The binder covers a surface of a Sphingobium UrcA family protein made of one helix and a neighbouring strand and loop. Arginines and a lysine give this patch a largely positive character, interrupted by aspartate and an exposed tyrosine.

Target sequence: MLKTSLTGVALAALLLPIAATARTSNGDVLVTGEYRGETRSMTVALRDLDLRQDRAVNRAESRIRYAVKQVCDINSARELYEQRDYKACYDPAMDSAQNDLDQRISIARAT

Starting minibinder, 65 residues: QPPGLEIPERYFPVLDRFHDLLNETPEADKRRAARDFIAQYSDDPHLQRILRIMGSDVIGDADQQ

All structures and binding effects described here are computed predictions, not laboratory measurements.

At the start, the binder's first helix lies against target Arg59 and Arg63, while its third helix meets target Tyr66 and Lys69. Every replacement is in the binder, and each mutant is built from and compared with the reference, meaning the best design so far.

## Mutant 1: positions 53 and 57

Problem: What happens with threonine in place of Ile53 and glutamate in place of Asp57, both in the third helix?

Solution: Predicted binding is essentially unchanged, and the starting design stays the reference. Like isoleucine, threonine rests against target Tyr66 and Lys69 and keeps a backbone hydrogen bond to the lysine. Glutamate preserves the negative charge and the salt bridge to that same lysine.

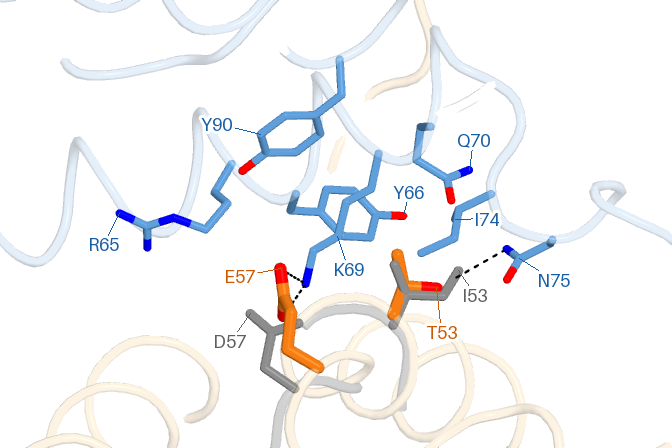
Threonine in place of Ile53 and glutamate in place of Asp57 near target Tyr66 and Lys69, with old side chains gray, new ones orange and target residues blue. Dashes in these pictures mark polar contacts in a single prediction; the text counts only contacts that most of the models share.

## Mutant 2: positions 16 and 20

Problem: How does the first helix take tyrosine in place of Asp16 and asparagine in place of Asp20?

Solution: Predicted affinity falls sharply. The aspartates form salt bridges with target Arg63 and Arg59, respectively, and the mutant cannot be placed reliably on the target. Lost charge pairing or tyrosine's bulk could be responsible.

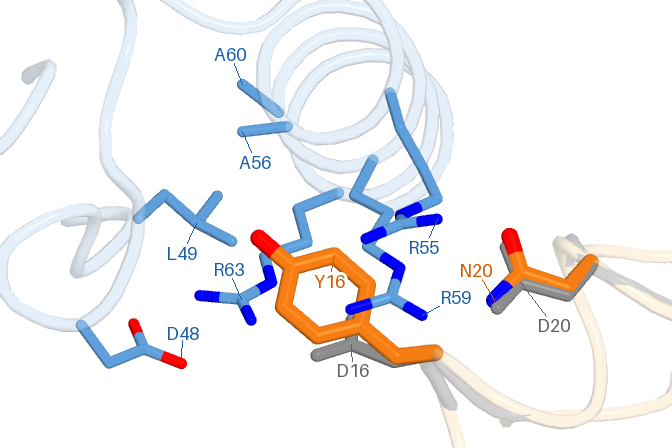
Tyrosine in place of Asp16 and asparagine in place of Asp20, overlaid on the reference pose near target Arg59 and Arg63.

## Mutant 3: positions 7 and 16

Problem: What about leucine in place of Ile7, in the opening loop, with asparagine in place of Asp16?

Solution: Predicted binding is improved, and both replacements enter the reference. Leucine keeps the contacts with target Met42 and Tyr66 and adds target Arg63. Asparagine trades the salt bridge to that arginine for a hydrogen bond and removes a negative charge beside target Asp48, which binder Phe12 now touches. Better packing and less repulsion may both contribute.

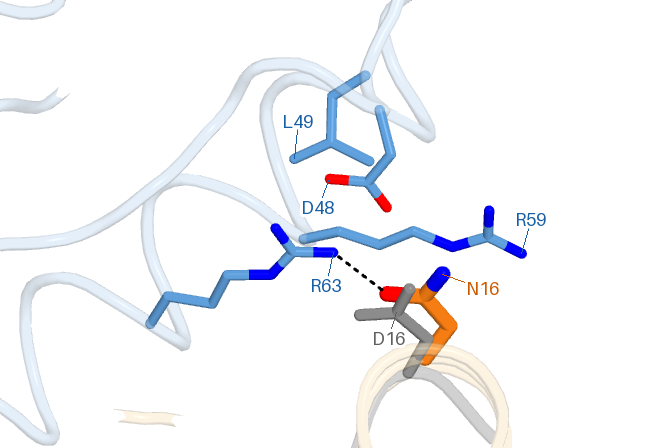
Asparagine in place of Asp16, beside target Asp48, Arg59 and Arg63.

## Mutant 4: positions 16 and 56

Problem: What follows from glutamine in place of Asn16 and histidine in place of Ser56?

Solution: The result is a large predicted loss. In the reference, Asn16 hydrogen-bonds to target Arg63 and Ser56 to target Lys69. The larger side chains may not suit those spacings, but the mutant has no dependable bound model to show it.

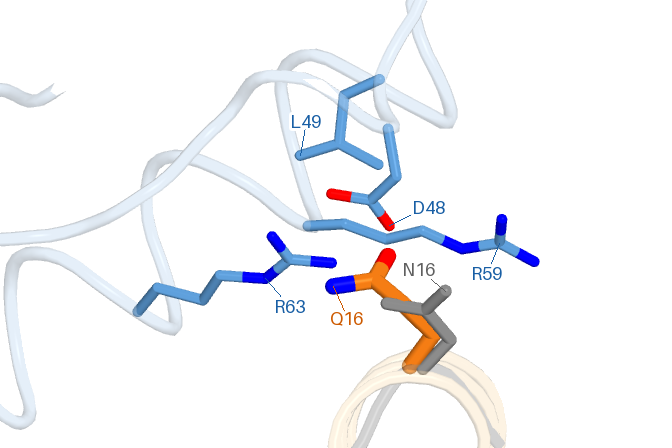
Glutamine in place of Asn16, overlaid on the reference pose near target Asp48 and Arg63.

## Mutant 5: positions 9 and 54

Problem: How does the binder fare with isoleucine in place of Glu9 and glutamine in place of Met54?

Solution: Predicted binding is greatly reduced, and the binder's placement becomes uncertain. Isoleucine cannot reproduce Glu9's salt bridge to target Arg47, while glutamine puts a polar amide where methionine nestles against target Arg63 and Tyr66. Either could be costly.

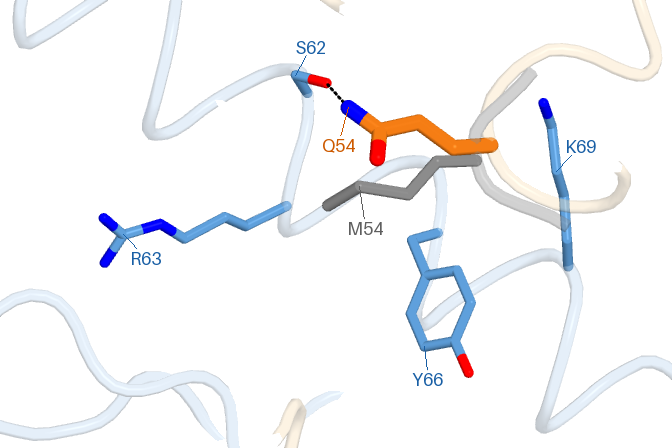
Glutamine in place of Met54, near target Arg63 and Tyr66.

## Mutant 6: positions 23 and 49

Problem: What is the effect of aspartate in place of Asn23 and tyrosine in place of Arg49?

Solution: Predicted affinity rises, making this the reference. Arg49 has no lasting partner, whereas tyrosine leans on target Gln70 and hydrogen-bonds to it and to target Asn75. Position 23 only grazes target Asn58, before and after. The tyrosine offers the more visible explanation, although both replacements make the binder more negative, which may suit this positive surface.

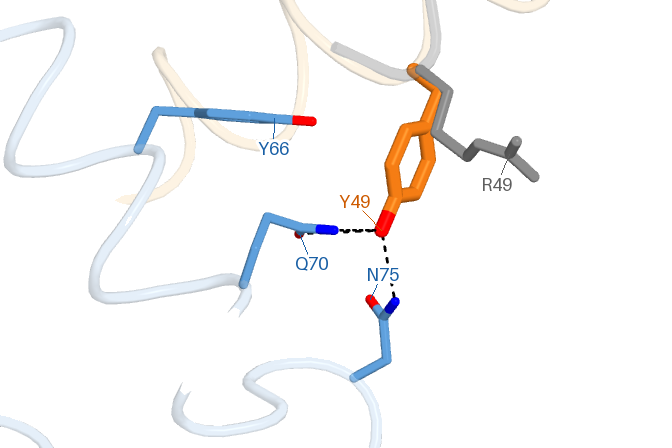
Tyrosine in place of Arg49, with target Tyr66, Gln70 and Asn75.

## Mutant 7: positions 12 and 20

Problem: What do aspartate in place of Phe12 and serine in place of Asp20 do in the first helix?

Solution: They are predicted to impair binding severely. Phenylalanine lies against target Ala45, Asp48 and Arg63; aspartate pairs with the arginine but loses the alanine and brings like charge close to target Asp48. Serine leaves only a hydrogen bond where Asp20 has a salt bridge to target Arg59. The new charge pair apparently cannot cover these costs.

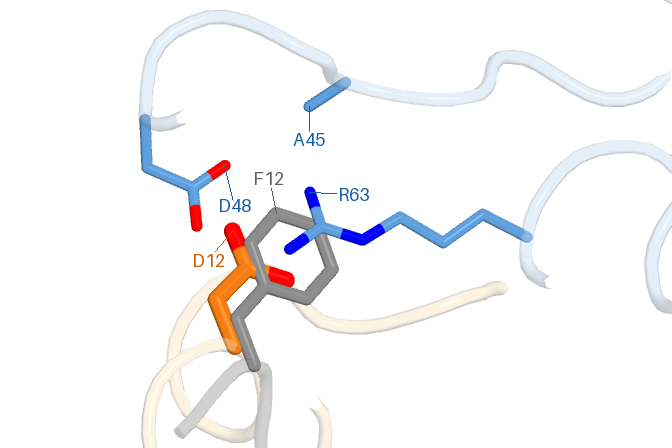
Aspartate in place of Phe12, among target Ala45, Asp48 and Arg63.

## Mutant 8: positions 4 and 12

Problem: What changes with alanine in place of Gly4 and tyrosine in place of Phe12?

Solution: This pair is predicted to improve binding, and both are carried forward. Tyrosine keeps the ring against target Ala45 and Arg63 and adds a hydrogen bond to the alanine's backbone. Elsewhere, binder His19 gains a hydrogen bond to target Ser62, and binder Asp23 a salt bridge to target Arg59, though a few packing contacts go. Position 4 has no regular partner either way, so tyrosine's hydroxyl is a plausible but unproven cause.

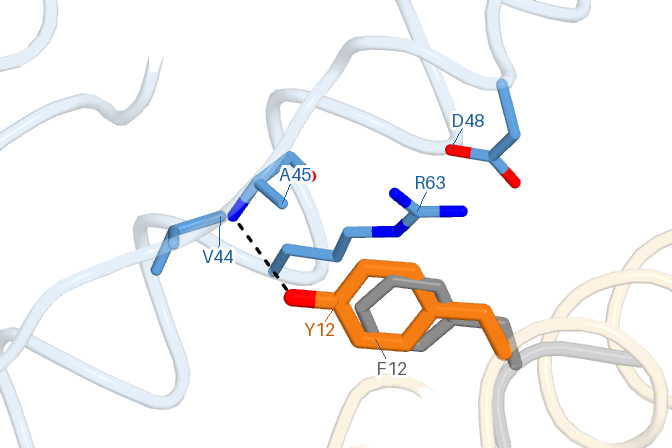
Tyrosine in place of Phe12, with target Val44, Ala45, Asp48 and Arg63.

## Mutant 9: positions 2 and 20

Problem: Where do isoleucine in place of Pro2 and arginine in place of Asp20 lead?

Solution: Predicted affinity falls. Asp20 pairs with both target Arg55 and Arg59, whereas arginine shares their charge and merely brushes the latter. Position 2 has little contact to lose, so the charge reversal is the likelier cause.

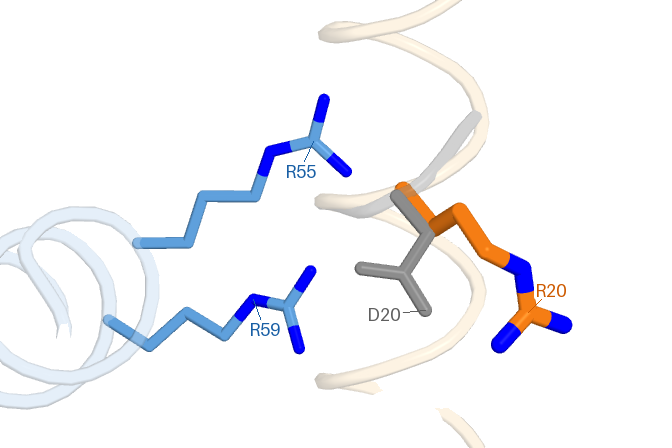
Arginine in place of Asp20, near target Arg55 and Arg59.

## Mutant 10: positions 19 and 53

Problem: How do tyrosine in place of His19 and glutamine in place of Ile53 compare with the reference?

Solution: Predicted binding is much reduced. Tyrosine retains histidine's contact with target Arg59 and hydrogen bond to target Ser62, and glutamine still meets target Tyr66. The binder's opening loop changes partners, but the contacts do not clearly explain the loss.

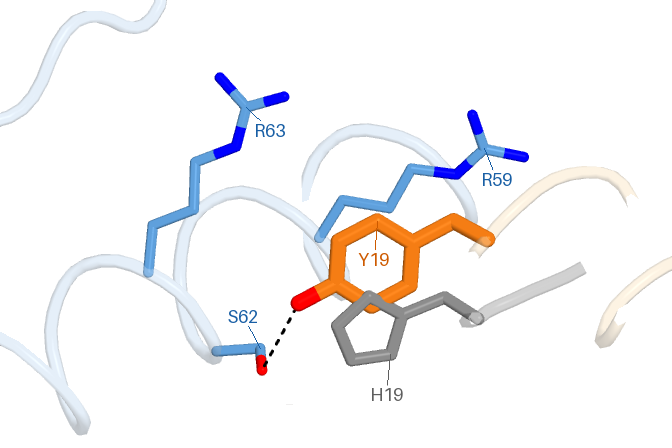
Tyrosine in place of His19, beside target Arg59, Ser62 and Arg63.

## Mutant 11: positions 16 and 24

Problem: What comes of leucine in place of Asn16 and tyrosine in place of Glu24?

Solution: A large predicted loss follows. Asn16 hydrogen-bonds to both target Asp48 and Arg63 in the current reference; nonpolar leucine only rests on target Arg59, and the binder shifts. Tyrosine gives the previously idle position 24 packing and a hydrogen bond with target Arg55, seemingly too little to compensate.

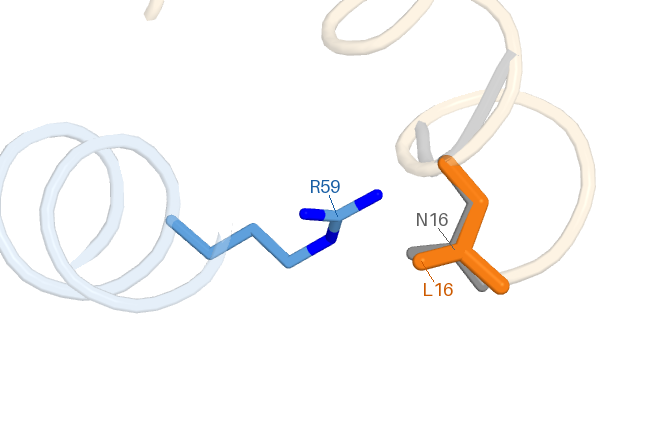
Leucine in place of Asn16 near target Arg59, with the old binder overlaid on the new pose.

## Mutant 12: positions 12 and 54

Problem: What if the binder carries valine in place of Tyr12 and histidine in place of Met54?

Solution: Predicted affinity falls steeply, and no trustworthy bound arrangement emerges. Valine lacks the ring and hydroxyl that engage target Ala45. Histidine is stiffer and more polar than methionine, and may fit poorly against target Arg63 and Tyr66.

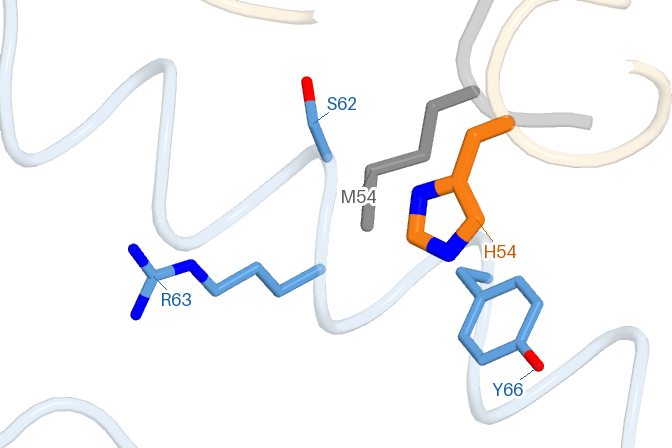
Histidine in place of Met54, near target Ser62, Arg63 and Tyr66.

## Mutant 13: positions 6 and 65

Problem: How do the end loops respond to arginine in place of Glu6 and alanine in place of Gln65?

Solution: Predicted binding is about the same, so the reference stands. Glu6 hardly reaches the target, while arginine, in a shifted pose, touches target Thr43 and pairs with target Asp28. It also approaches the positive target Arg47, perhaps cancelling the benefit. Position 65 stays out of the interface.

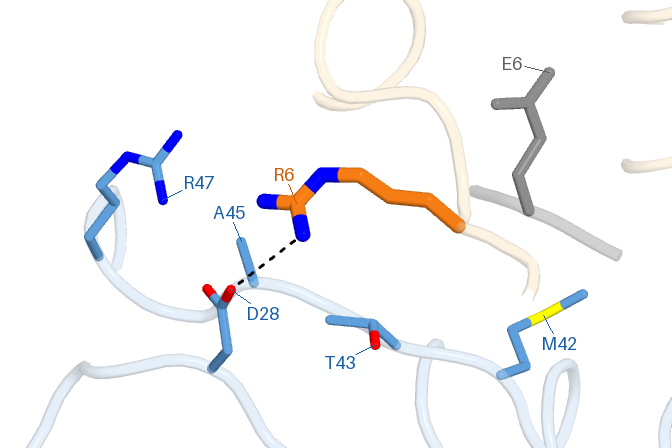
Arginine in place of Glu6, with target Asp28, Thr43 and Arg47.

## Mutant 14: positions 1 and 19

Problem: What results from serine in place of Gln1 and tyrosine in place of His19?

Solution: The pair is predicted to impair binding strongly. Tyrosine sits against target Arg59 and Ser62 without histidine's hydrogen bond, and binder Tyr49 loses touch with target Tyr66. Neither residue at position 1 engages the target. Mutant 10 keeps that hydrogen bond and still suffers, so tyrosine's size may be the shared difficulty.

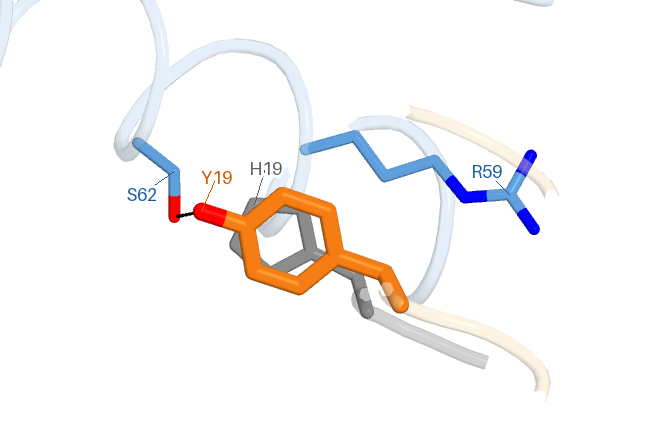
Tyrosine in place of His19, next to target Arg59 and Ser62.

## Mutant 15: positions 1 and 16

Problem: What happens with alanine in place of Gln1 and the original aspartate in place of Asn16?

Solution: Predicted binding is sharply reduced. Aspartate regains the salt bridge to target Arg63, but like charges now meet where asparagine donates a hydrogen bond to target Asp48, and the binder moves. With position 1 still uninvolved, repulsion is a reasonable explanation.

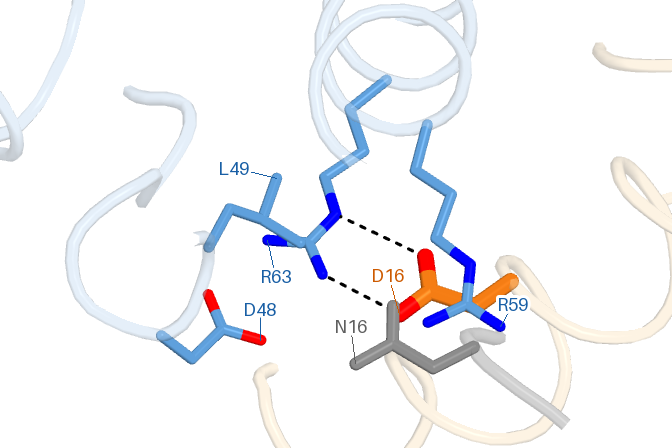
Aspartate in place of Asn16, beside target Asp48, Arg59 and Arg63.

## Mutant 16: positions 16 and 65

Problem: What about glutamate in place of Asn16, with arginine in place of Gln65?

Solution: This is a predicted loss. Glutamate forms salt bridges with target Arg59 and Arg63 but gives up the hydrogen bond to target Asp48, while position 65 remains unengaged. Linking the target's aspartate and arginine may matter more here than adding charge pairs.

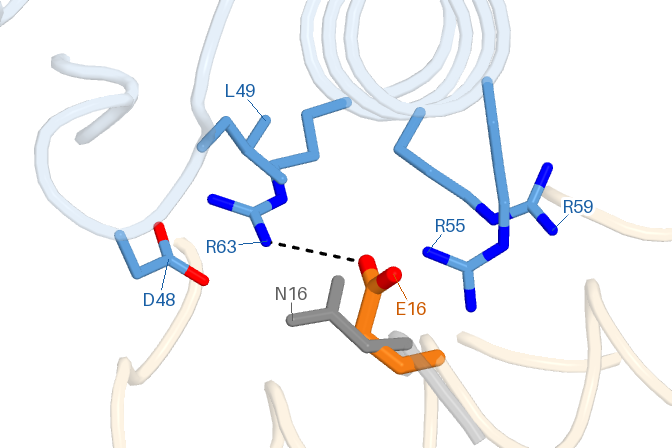
Glutamate in place of Asn16, among target Asp48, Arg59 and Arg63.

## Mutant 17: positions 12 and 16

Problem: How does the design fare with phenylalanine in place of Tyr12 and methionine in place of Asn16?

Solution: Predicted affinity falls a long way, leaving the bound position in doubt. Phenylalanine cannot make tyrosine's hydrogen bond to the backbone of target Ala45, nor methionine replace asparagine's to target Asp48 and Arg63. Earlier references dock with Phe12, so suspicion rests more on methionine or the combination.

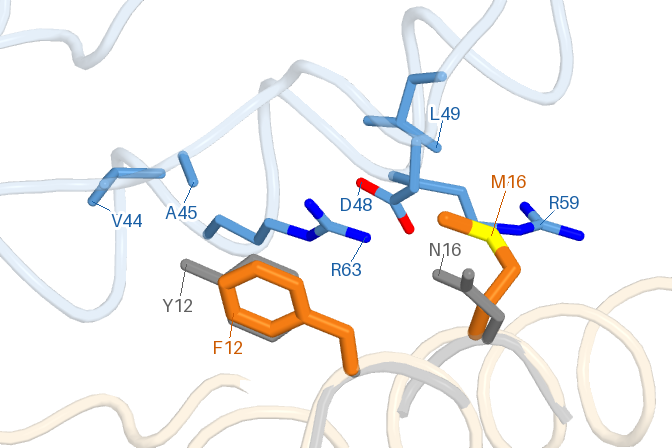
Phenylalanine in place of Tyr12 and methionine in place of Asn16, overlaid on the reference pose near target Ala45, Asp48 and Arg63.

## Mutant 18: positions 16 and 53

Problem: What is the effect of aspartate in place of Asn16 alongside leucine in place of Ile53?

Solution: Predicted binding is greatly reduced. In a shifted pose, leucine keeps isoleucine's contact with target Tyr66 and adds target Lys69, Gln70 and Ile74. Aspartate pairs with target Arg59 and Arg63, but again sits near target Asp48, a repulsion that may outweigh the extra contacts.

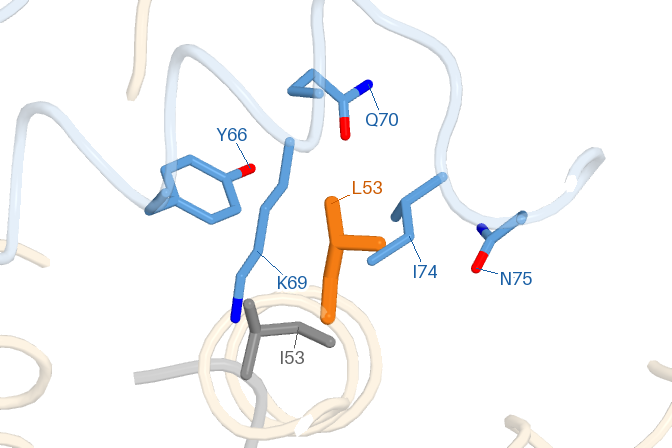
Leucine in place of Ile53, with target Tyr66, Lys69, Gln70 and Ile74.

## Mutant 19: positions 23 and 54

Problem: What follows from glutamate in place of Asp23 and leucine in place of Met54?

Solution: The predicted loss is large. Glutamate loses aspartate's salt bridge to target Arg59 and only skims target Asn58. Branched leucine keeps target Tyr66 but exchanges target Arg63 for Ser62 as the binder shifts. Charge and hydrophobic character are conserved, suggesting that shape matters at one or both positions.

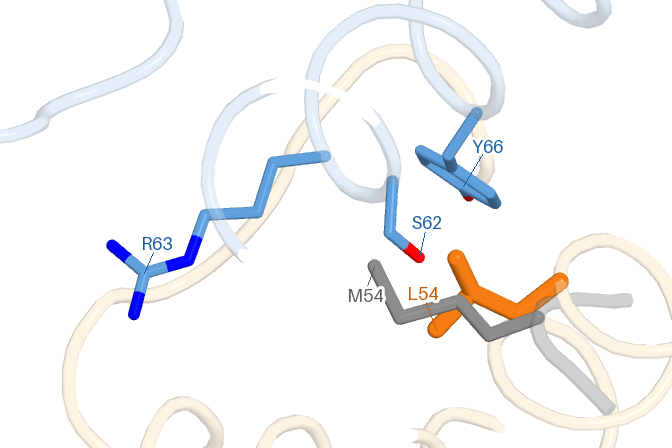
Leucine in place of Met54, near target Ser62, Arg63 and Tyr66.

## What this target wants

The best design is mutant 8, whose predicted binding is greatly improved over the start. It carries the new residues Ala4, Leu7, Tyr12, Asn16, Asp23 and Tyr49, and its interface is modelled with confidence.

Final sequence: QPPALELPERYYPVLNRFHDLLDETPEADKRRAARDFIAQYSDDPHLQYILRIMGSDVIGDADQQ

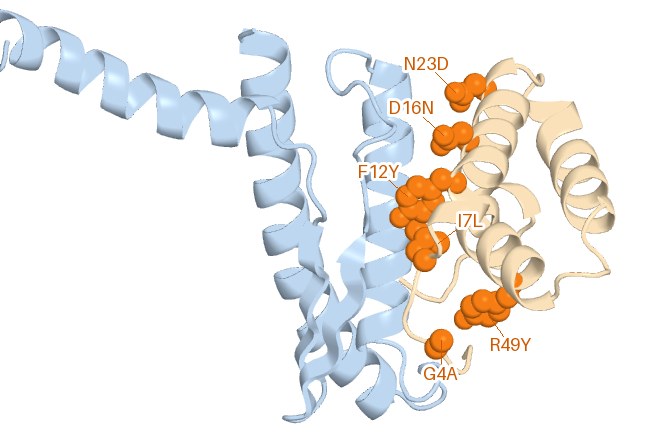
The whole final complex, with the target pale blue, the binder pale orange and side chains that differ from the start as orange spheres.

On the binder's first helix, the predictions favor closely matched polar chemistry. Position 12 suits tyrosine, whose ring packs while its hydroxyl reaches the backbone of target Ala45. Position 16 suits asparagine, a short neutral amide linking target Asp48 and Arg63. Histidine fits at 19, and the acidic Glu9, Asp20 and Asp23 complement the target's arginines at 47, 55 and 59.

Around target Tyr66, the predictions favor a hydrophobic cluster of binder Leu7, Ile50, Ile53 and Met54, with binder Tyr49 extending to target Gln70. Threonine at 53 appears tolerated, at least in the starting design.

Because the replacements come in pairs, individual penalties are inferred. Still, the predictions argue against acids beside target Asp48, longer or nonpolar side chains at binder position 16, tyrosine at 19, and giving up the ring at 12, the negative charge at 20 or the flexible methionine at 54.